Scientist: The surface covered by our 94-residue minibinder includes two strands and nearby loops of a DUF3617 family protein from Agrobacterium.

The target sequence, possibly a single domain, is MGYLKTTVAVAAFSLVFVGTFASANEDSILGTWRGKYAESCKAVEDVTTEHFIKIGKNKTIGYEGECDVIRQTKKQGVHELQILCEAEGETVRDTLKIKVFSRDQISINGETYDRCK

The starting binder is SEELVKEAEEEIKENYGDEIVKMKFEVYESGDIILYVFVFVLKDGSIYVVLVDDKSGETVTIPNGYVEVNNENLEEEMEEKAEEVAKEYIEENQ

The two are predicted to dock like this:
Amino acid sequence: MGYLKTTVAVAAFSLVFVGTFASANEDSILGTWRGKYAESCKAVEDVTTEHFIKIGKNKTIGYEGECDVIRQTKKQGVHELQILCEAEGETVRDTLKIKVFSRDQISINGETYDRCK
Amino acid sequence: SEELVKEAEEEIKENYGDEIVKMKFEVYESGDIILYVFVFVLKDGSIYVVLVDDKSGETVTIPNGYVEVNNENLEEEMEEKAEEVAKEYIEENQ
Repeated sequence: MGYLKTTVAVAAFSLVFVGTFASANEDSILGTWRGKYAESCKAVEDVTTEHFIKIGKNKTIGYEGECDVIRQTKKQGVHELQILCEAEGETVRDTLKIKVFSRDQISINGETYDRCK
Repeated sequence: SEELVKEAEEEIKENYGDEIVKMKFEVYESGDIILYVFVFVLKDGSIYVVLVDDKSGETVTIPNGYVEVNNENLEEEMEEKAEEVAKEYIEENQ
């Protein structure tokens, strides 16, 4: 394996950007997302619909349970999550391909979701 | 590039900043591939590797299990995990 490794001490480095005062992560996929067939975000809150997903930093939570996020890739506004879900004693790997349309609307594997507040 | 590094560092601090107890930054270069790699440990002992491909701008975040925060060999363990992730990425992309 031919590679060069350079270790840079980050803790002592401080760049102050007077013009950069807002977070760079405005198009975050984190949050609770309502699917097209869920009639309201209250139905999601009350779990009276199956059509939702909550996306956290290292977990997703859906109607049938939660999954661990084992890898997240981000490139040009497209996110890809590899998740491991456990159901009925089995471990299932799945991939969520997420496109961000706006702060409050994304698609997951081609299906549109709206952010709940 | 320096812009990619700064952007990735800001995102890490936004997502994890209050929980980070230690972070290291390393650069790997092999052939045409240049990777910017952050490895950091949270208060609960969880450890993450974030790499950024300089050419594509792709960012990959990989939870990497748990470490003992007070381990005297913590920095070495962090470097080993960063290197393992970087090597795997290089092999997959070269």

How does it sit?

Colleague: All structures and binding outcomes here are computed, not measured. Binder strand 1 pairs through its backbone with target Leu4, Thr6 and Val8, and strand 4 with target Gln72 and Lys74. Binder helix 1 reaches target Lys57 and Lys74. Each variant mutates the working design, the best binder so far, and is compared with it.

Scientist: What does Glu10Ala+Tyr48Phe do?

Colleague: It gives a predicted gain and becomes the working design. On strand 3, Tyr48 only grazes target Asn58, whereas Phe48 rests against both Asn58 and Lys57. Losing the hydroxyl may let the ring settle closer. Position 10 in helix 1 has no lasting contact either way, though its share cannot be separated.

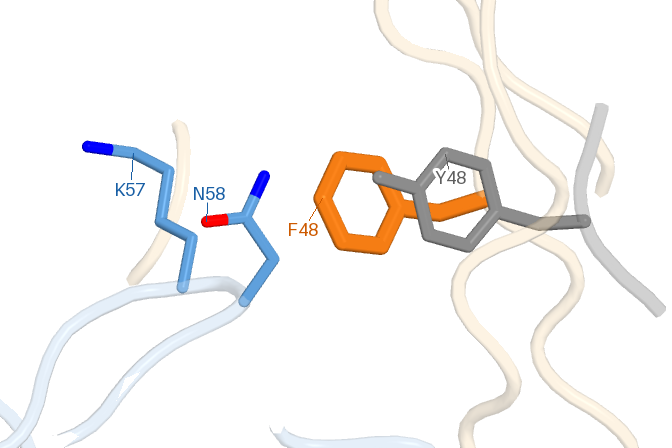
Tyr48Phe beside target Lys57 and Asn58, with the old side chain gray, the new one orange and target residues blue. These views use one predicted model apiece and draw its polar contacts as dashes; the discussion ignores those that don't recur across predictions.

Scientist: And Glu29Arg+Glu58Lys?

Colleague: Predicted affinity is far lower, with no reliable placement of the binder. Glu29 on strand 1 lies by target Leu4 and Lys5, and Glu58 on strand 4 meets target Thr73. Both target strands carry lysines, so added positive charge may be repelled.

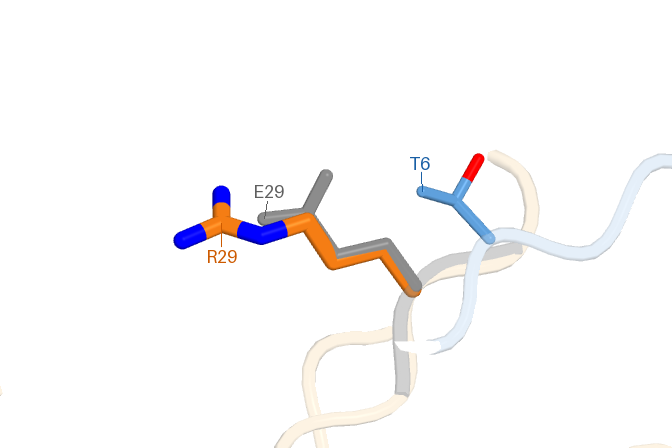
Glu29Arg near target Thr6, overlaid on the earlier pose.

Scientist: How about Lys6Leu+Leu42Glu+Gly57Tyr+Pro63Trp?

Colleague: That is a large predicted loss, and the pose is uncertain. Beforehand, binder Lys6 skims target Phe17, Leu42 on strand 2 meets target Lys57, and Gly57 skims target Lys74. Pro63 on strand 4 nestles against target Asn58 and Ile70, where tryptophan might not fit, but any of the four could be responsible.

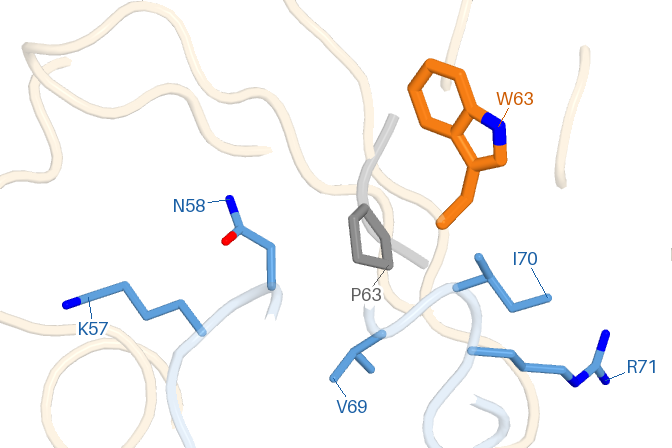
Pro63Trp near target Asn58, Val69 and Ile70, overlaid on the earlier pose.

Scientist: What happens with Glu2Val+Glu9Arg+Tyr16Leu+Glu19Gln?

Colleague: It scores below the working design. In helix 1, Val2 stays clear of the target, Arg9 newly reaches target Phe13 and Phe17, and Leu16 keeps the contact with target Lys57. Neutralizing loop residue Glu19 removes its salt bridge to that lysine. Binder Asp44 forms one instead, perhaps an imperfect substitute.

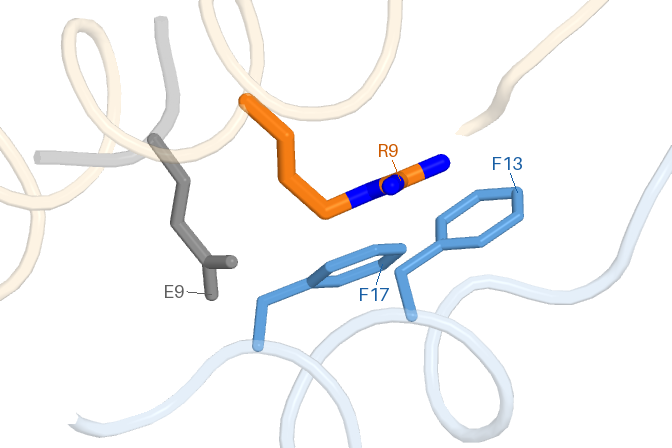
Glu9Arg with target Phe13 and Phe17.

Scientist: And Lys6Glu+Asn15Glu+Pro63Phe+Glu68Tyr?

Colleague: The binder is predicted to bind far more weakly and has no dependable pose. Lys6 and loop residue Glu68 have little or no contact to lose. Asn15 in helix 1, however, hydrogen-bonds to target Ser28 and touches Leu30, and Pro63 again gives way to a bulky ring. Either change is a plausible cause.

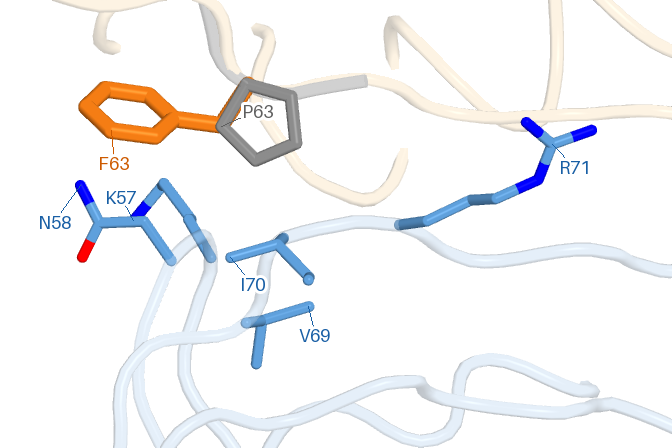
Pro63Phe near target Asn58, Val69 and Ile70, overlaid on the earlier pose.

Scientist: What about Glu19Gln+Thr59Tyr?

Colleague: Predicted affinity is lower. On strand 4, Tyr59 keeps the backbone hydrogen bond to target Lys74 and adds packing against it. Gln19 again gives up the bridge to target Lys57 while binder Asp44 takes over. Two losses sharing this mutation suggest the charge at 19 is useful in this design.

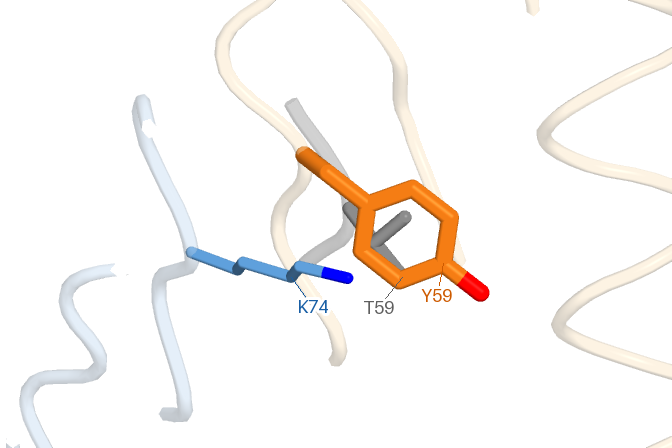
Thr59Tyr beside target Lys74.

Scientist: How does Glu9Ile+Gly31Trp fare?

Colleague: Predicted binding is essentially unchanged, so the working design stays. Ile9 merely brushes target Phe17, and loop position 31 makes no stable contact as glycine or tryptophan. Hydrophobic bulk presumably needs a partner within reach.

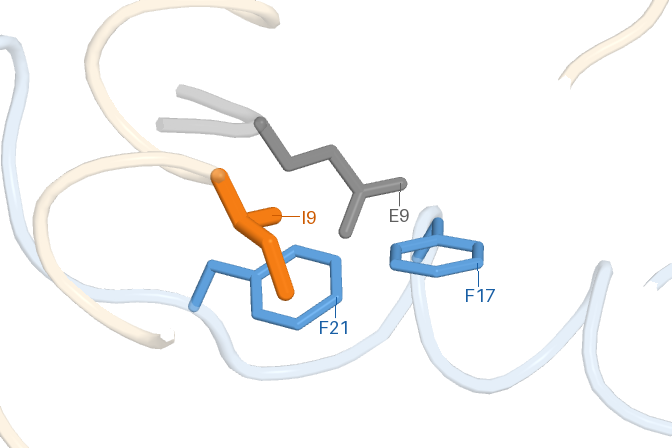
Glu9Ile with target Phe17 and Phe21.

Scientist: And Glu58Trp+Val60Thr?

Colleague: It scores far below the working design, without a trustworthy pose. In that design, these strand 4 residues lie against target Thr73 and Arg71, respectively. A large ring at 58 or a polar hydroxyl at 60 could disturb the paired strands.

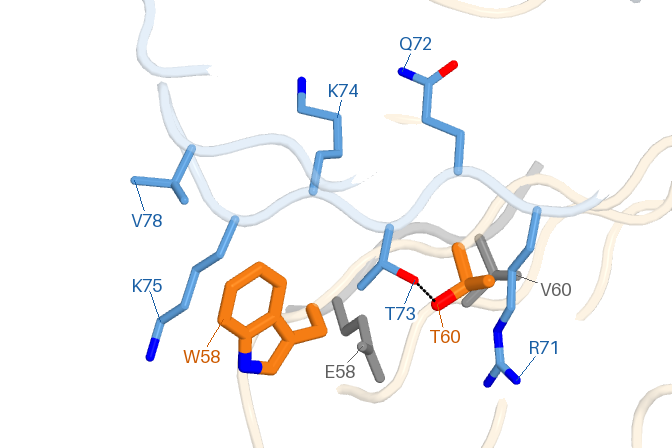
Glu58Trp+Val60Thr near target Arg71, Thr73 and Lys74, overlaid on the earlier pose.

Scientist: What comes of Glu11Arg+Glu91Leu?

Colleague: The result is a predicted loss. Glu11 in helix 1 forms a salt bridge with target Lys74. Arg11 reaches target Asp27 but puts a positive charge beside that lysine, probably trading attraction for repulsion. Leu91 in helix 2 adds only a glancing contact with target Met1.

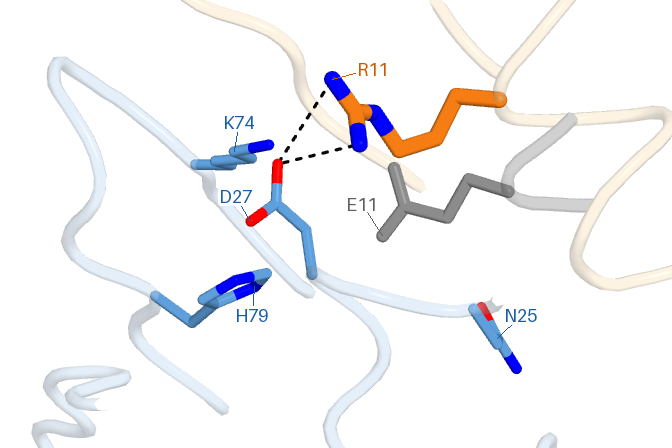
Glu11Arg among target Asn25, Asp27 and Lys74.

Scientist: And Thr61Trp+Glu91Ser?

Colleague: Predicted affinity falls sharply, and the binder's position is unresolved. Glu91 has no regular partner, while Thr61 on strand 4 shares a backbone hydrogen bond with target Gln72. Threonine favors strands, and the much larger tryptophan may upset this pairing.

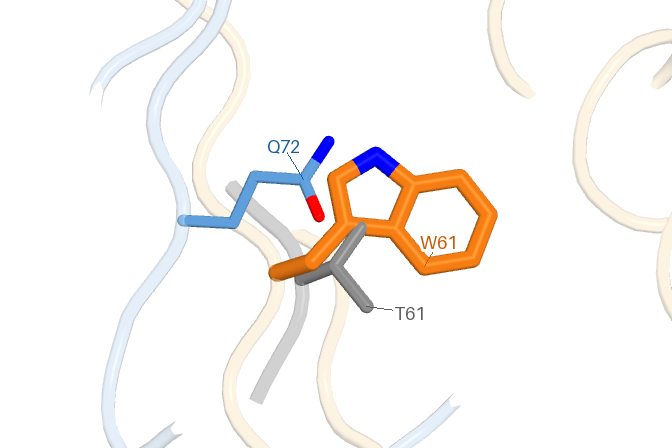
Thr61Trp near target Gln72, overlaid on the earlier pose.

Scientist: What does Glu14Phe+Leu42Glu do?

Colleague: It is predicted to bind much more tightly and becomes the working design. In helix 1, Glu14 touches target Asn25, whereas Phe14 lays a broad ring against target Glu26 and Ser28. Glu42 keeps leucine's packing on target Lys57 and adds a salt bridge, while binder Glu19 loses its own. Both mutations may help. Leu42Glu also appeared in a large predicted loss, so a mutation cannot be judged apart from its companions.

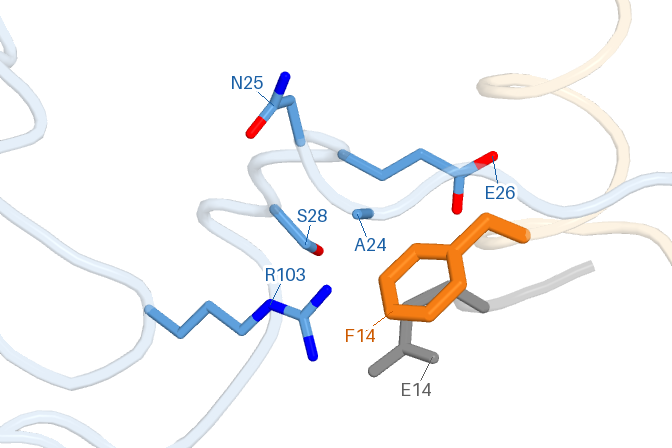
Glu14Phe beside target Asn25, Glu26 and Ser28.

Scientist: How about Thr61Ile+Pro63Glu?

Colleague: It scores far below the new working design, and no pose is convincing. Thr61 pairs with target Gln72, and Pro63 now fits against target Asn58, Val69 and Ile70. Isoleucine suits strands, so I suspect the charge beside that largely nonpolar patch, though neither mutation is isolated.

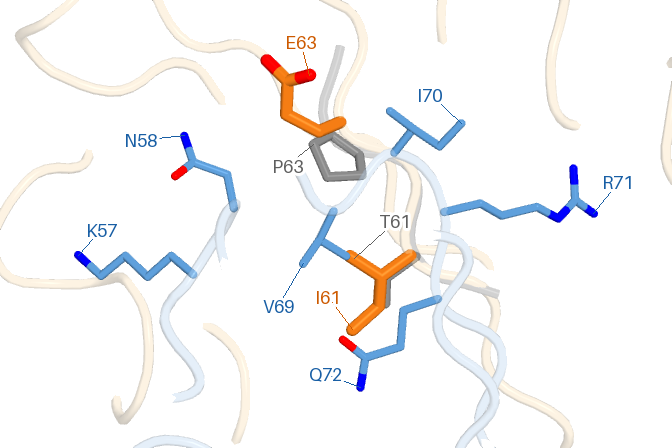
Thr61Ile+Pro63Glu near target Asn58, Val69, Ile70 and Gln72, overlaid on the earlier pose.

Scientist: And Glu9Gln+Phe48Pro?

Colleague: This variant is predicted to bind more weakly. Gln9 picks up target Phe17, but Pro48 abandons target Lys57 and Asn58, and binder Glu42 stops packing on that lysine. Proline lacks both the ring's reach and a backbone NH, so it may also distort strand 3.

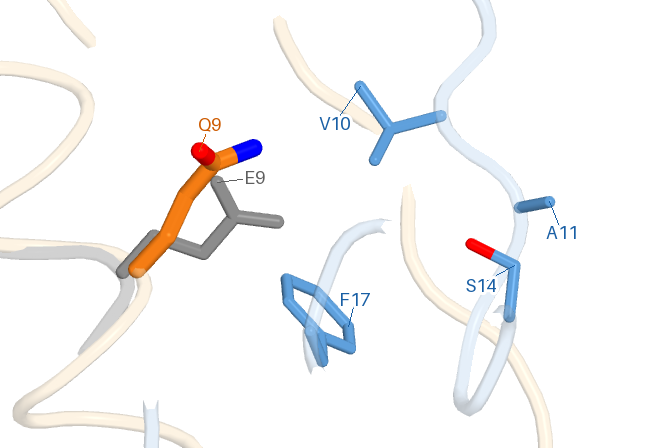
Glu9Gln with target Val10, Ala11 and Phe17.

Scientist: What about Glu9Pro+Phe14Met+Tyr16Trp+Glu92Ala?

Colleague: There is a large predicted loss, and the binder shifts. Met14 moves to target Lys54, Ile55 and Ile61, while Trp16 leaves target Lys57 for Gly31 and Gly56. Ala92 in helix 2 loses glutamate's salt bridge to target Arg71. Pro9 makes no lasting contact and may disrupt helix 1.

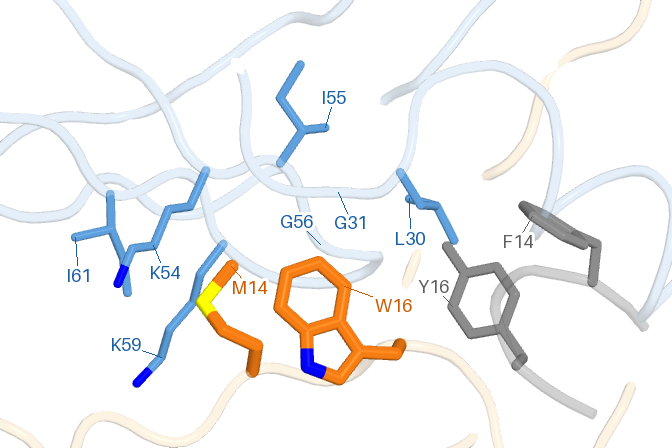
Phe14Met+Tyr16Trp near target Gly31, Lys54, Ile55, Gly56 and Ile61, with the old binder overlaid on the new pose.

Scientist: And Phe14Tyr+Glu42Tyr?

Colleague: Predicted affinity is lower. Tyr14 still touches target Ser28, with Asn25 replacing Glu26 as its other neighbor. Tyr42 leans on target Lys57 but cannot form glutamate's salt bridge. That missing charge is a likely cost, although the added hydroxyl at 14 could matter too.

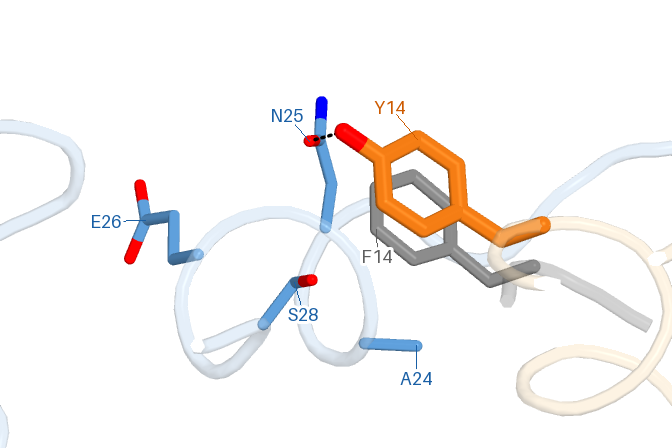
Phe14Tyr beside target Asn25, Glu26 and Ser28.

Scientist: How does Glu19Trp+Glu29Ile compare?

Colleague: It scores below the working design. Position 19 hardly reaches target Lys57 before or after, and Ile29 preserves the backbone hydrogen bond to target Leu4. The contacts leave this result unexplained.

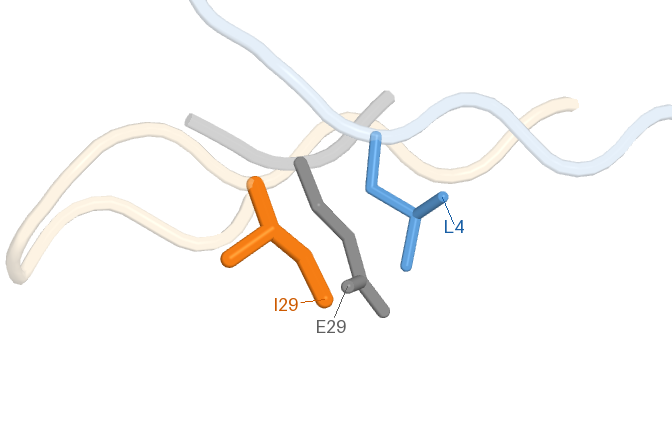
Glu29Ile beside target Leu4.

Scientist: What happens with Phe14Lys+Gly57Asp?

Colleague: That brings a predicted loss. Lys14 only skims target Glu26 and Asp27, so opposite charges nearby apparently do not replace the ring's packing. Asp57 on strand 4, like the glycine, scarcely contacts target Lys74.

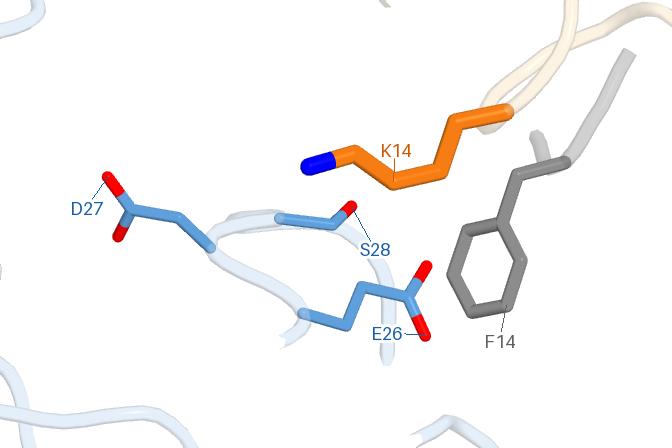
Phe14Lys near target Glu26, Asp27 and Ser28.

Scientist: And Glu9Tyr+Lys13Leu+Glu19Asp+Tyr28Trp?

Colleague: Predicted affinity is higher, making this the working design. Where Glu9 has only faint contacts, Tyr9 covers target Val10, Phe13 and Val16, a nonpolar patch suited to a ring. Nearby, Leu13 brushes target Val16 and Phe21. Asp19 restores a salt bridge to target Lys57, and Trp28 on strand 1 retains packing on target Tyr3 and Lys5. The new packing and bridge may outweigh hydrogen bonds lost by binder Glu26 and Glu83.

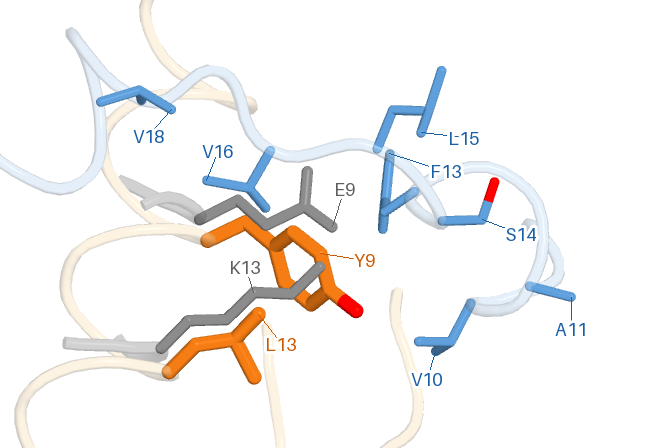
Glu9Tyr+Lys13Leu with target Val10, Phe13 and Val16.

Scientist: What about Asn15Ser+Glu92Gln?

Colleague: It is predicted to bind more weakly. Ser15 keeps the hydrogen bond to target Ser28, but the shorter side chain no longer reaches target Leu30. Neutral Gln92 loses the bridge to target Arg71. Binder Tyr9 also trades target Val10 and Val16 for Phe17, so several changes could contribute.

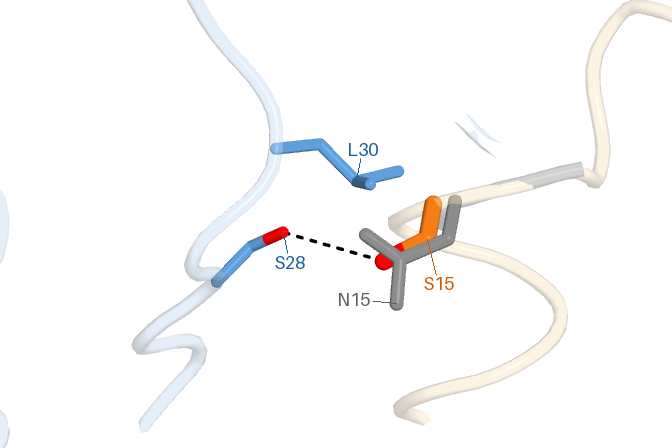
Asn15Ser beside target Ser28 and Leu30.

Scientist: Which design comes out best overall?

Colleague: The one carrying Glu9Tyr+Glu10Ala+Lys13Leu+Glu14Phe+Glu19Asp+Tyr28Trp+Leu42Glu+Tyr48Phe. Its modelled interface is confident, and its predicted affinity is far above that of the starting binder.

Its sequence is SEELVKEAYAEILFNYGDDIVKMKFEVWESGDIILYVFVFVEKDGSIFVVLVDDKSGETVTIPNGYVEVNNENLEEEMEEKAEEVAKEYIEENQ

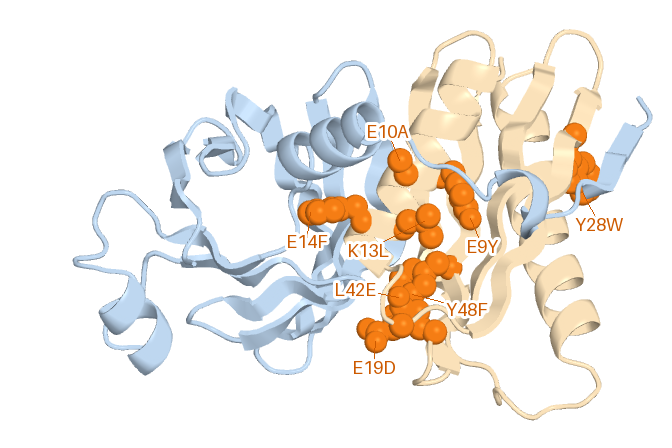
The whole final complex, with the target pale blue, the binder pale orange and side chains that differ from the start as orange spheres.

Scientist: So what does this target want from a binder?

Colleague: The predictions favor keeping both strand pairings: binder 25, 27 and 29 with target Val8, Thr6 and Leu4, and binder 59 and 61 with target Lys74 and Gln72. They favor compact Val60, Thr61 and Pro63 on strand 4, with that proline against target Val69 and Ile70.

They also favor aromatic packing: binder Tyr9 on target Val10, Phe13 and Val16; Phe14 on target Phe21, Ala24, Asn25 and Ser28; Trp28 on target Tyr3 and Lys5; and Tyr16 and Phe48 on target Lys57. Acids suit the basic sites, with binder Asp19 and Glu42 at target Lys57, Glu11 at Lys74 and Glu92 at Arg71. Binder Asn15 supplies both a hydrogen bond and packing.

Most of these preferences are inferred from combined mutations. With that caution, the predictions favor avoiding positive charge at binder 11, 29 and 58, bulky rings at 58, 61 and 63, proline at 9 or 48, and removal of the acids that pair with the target's lysines and arginine.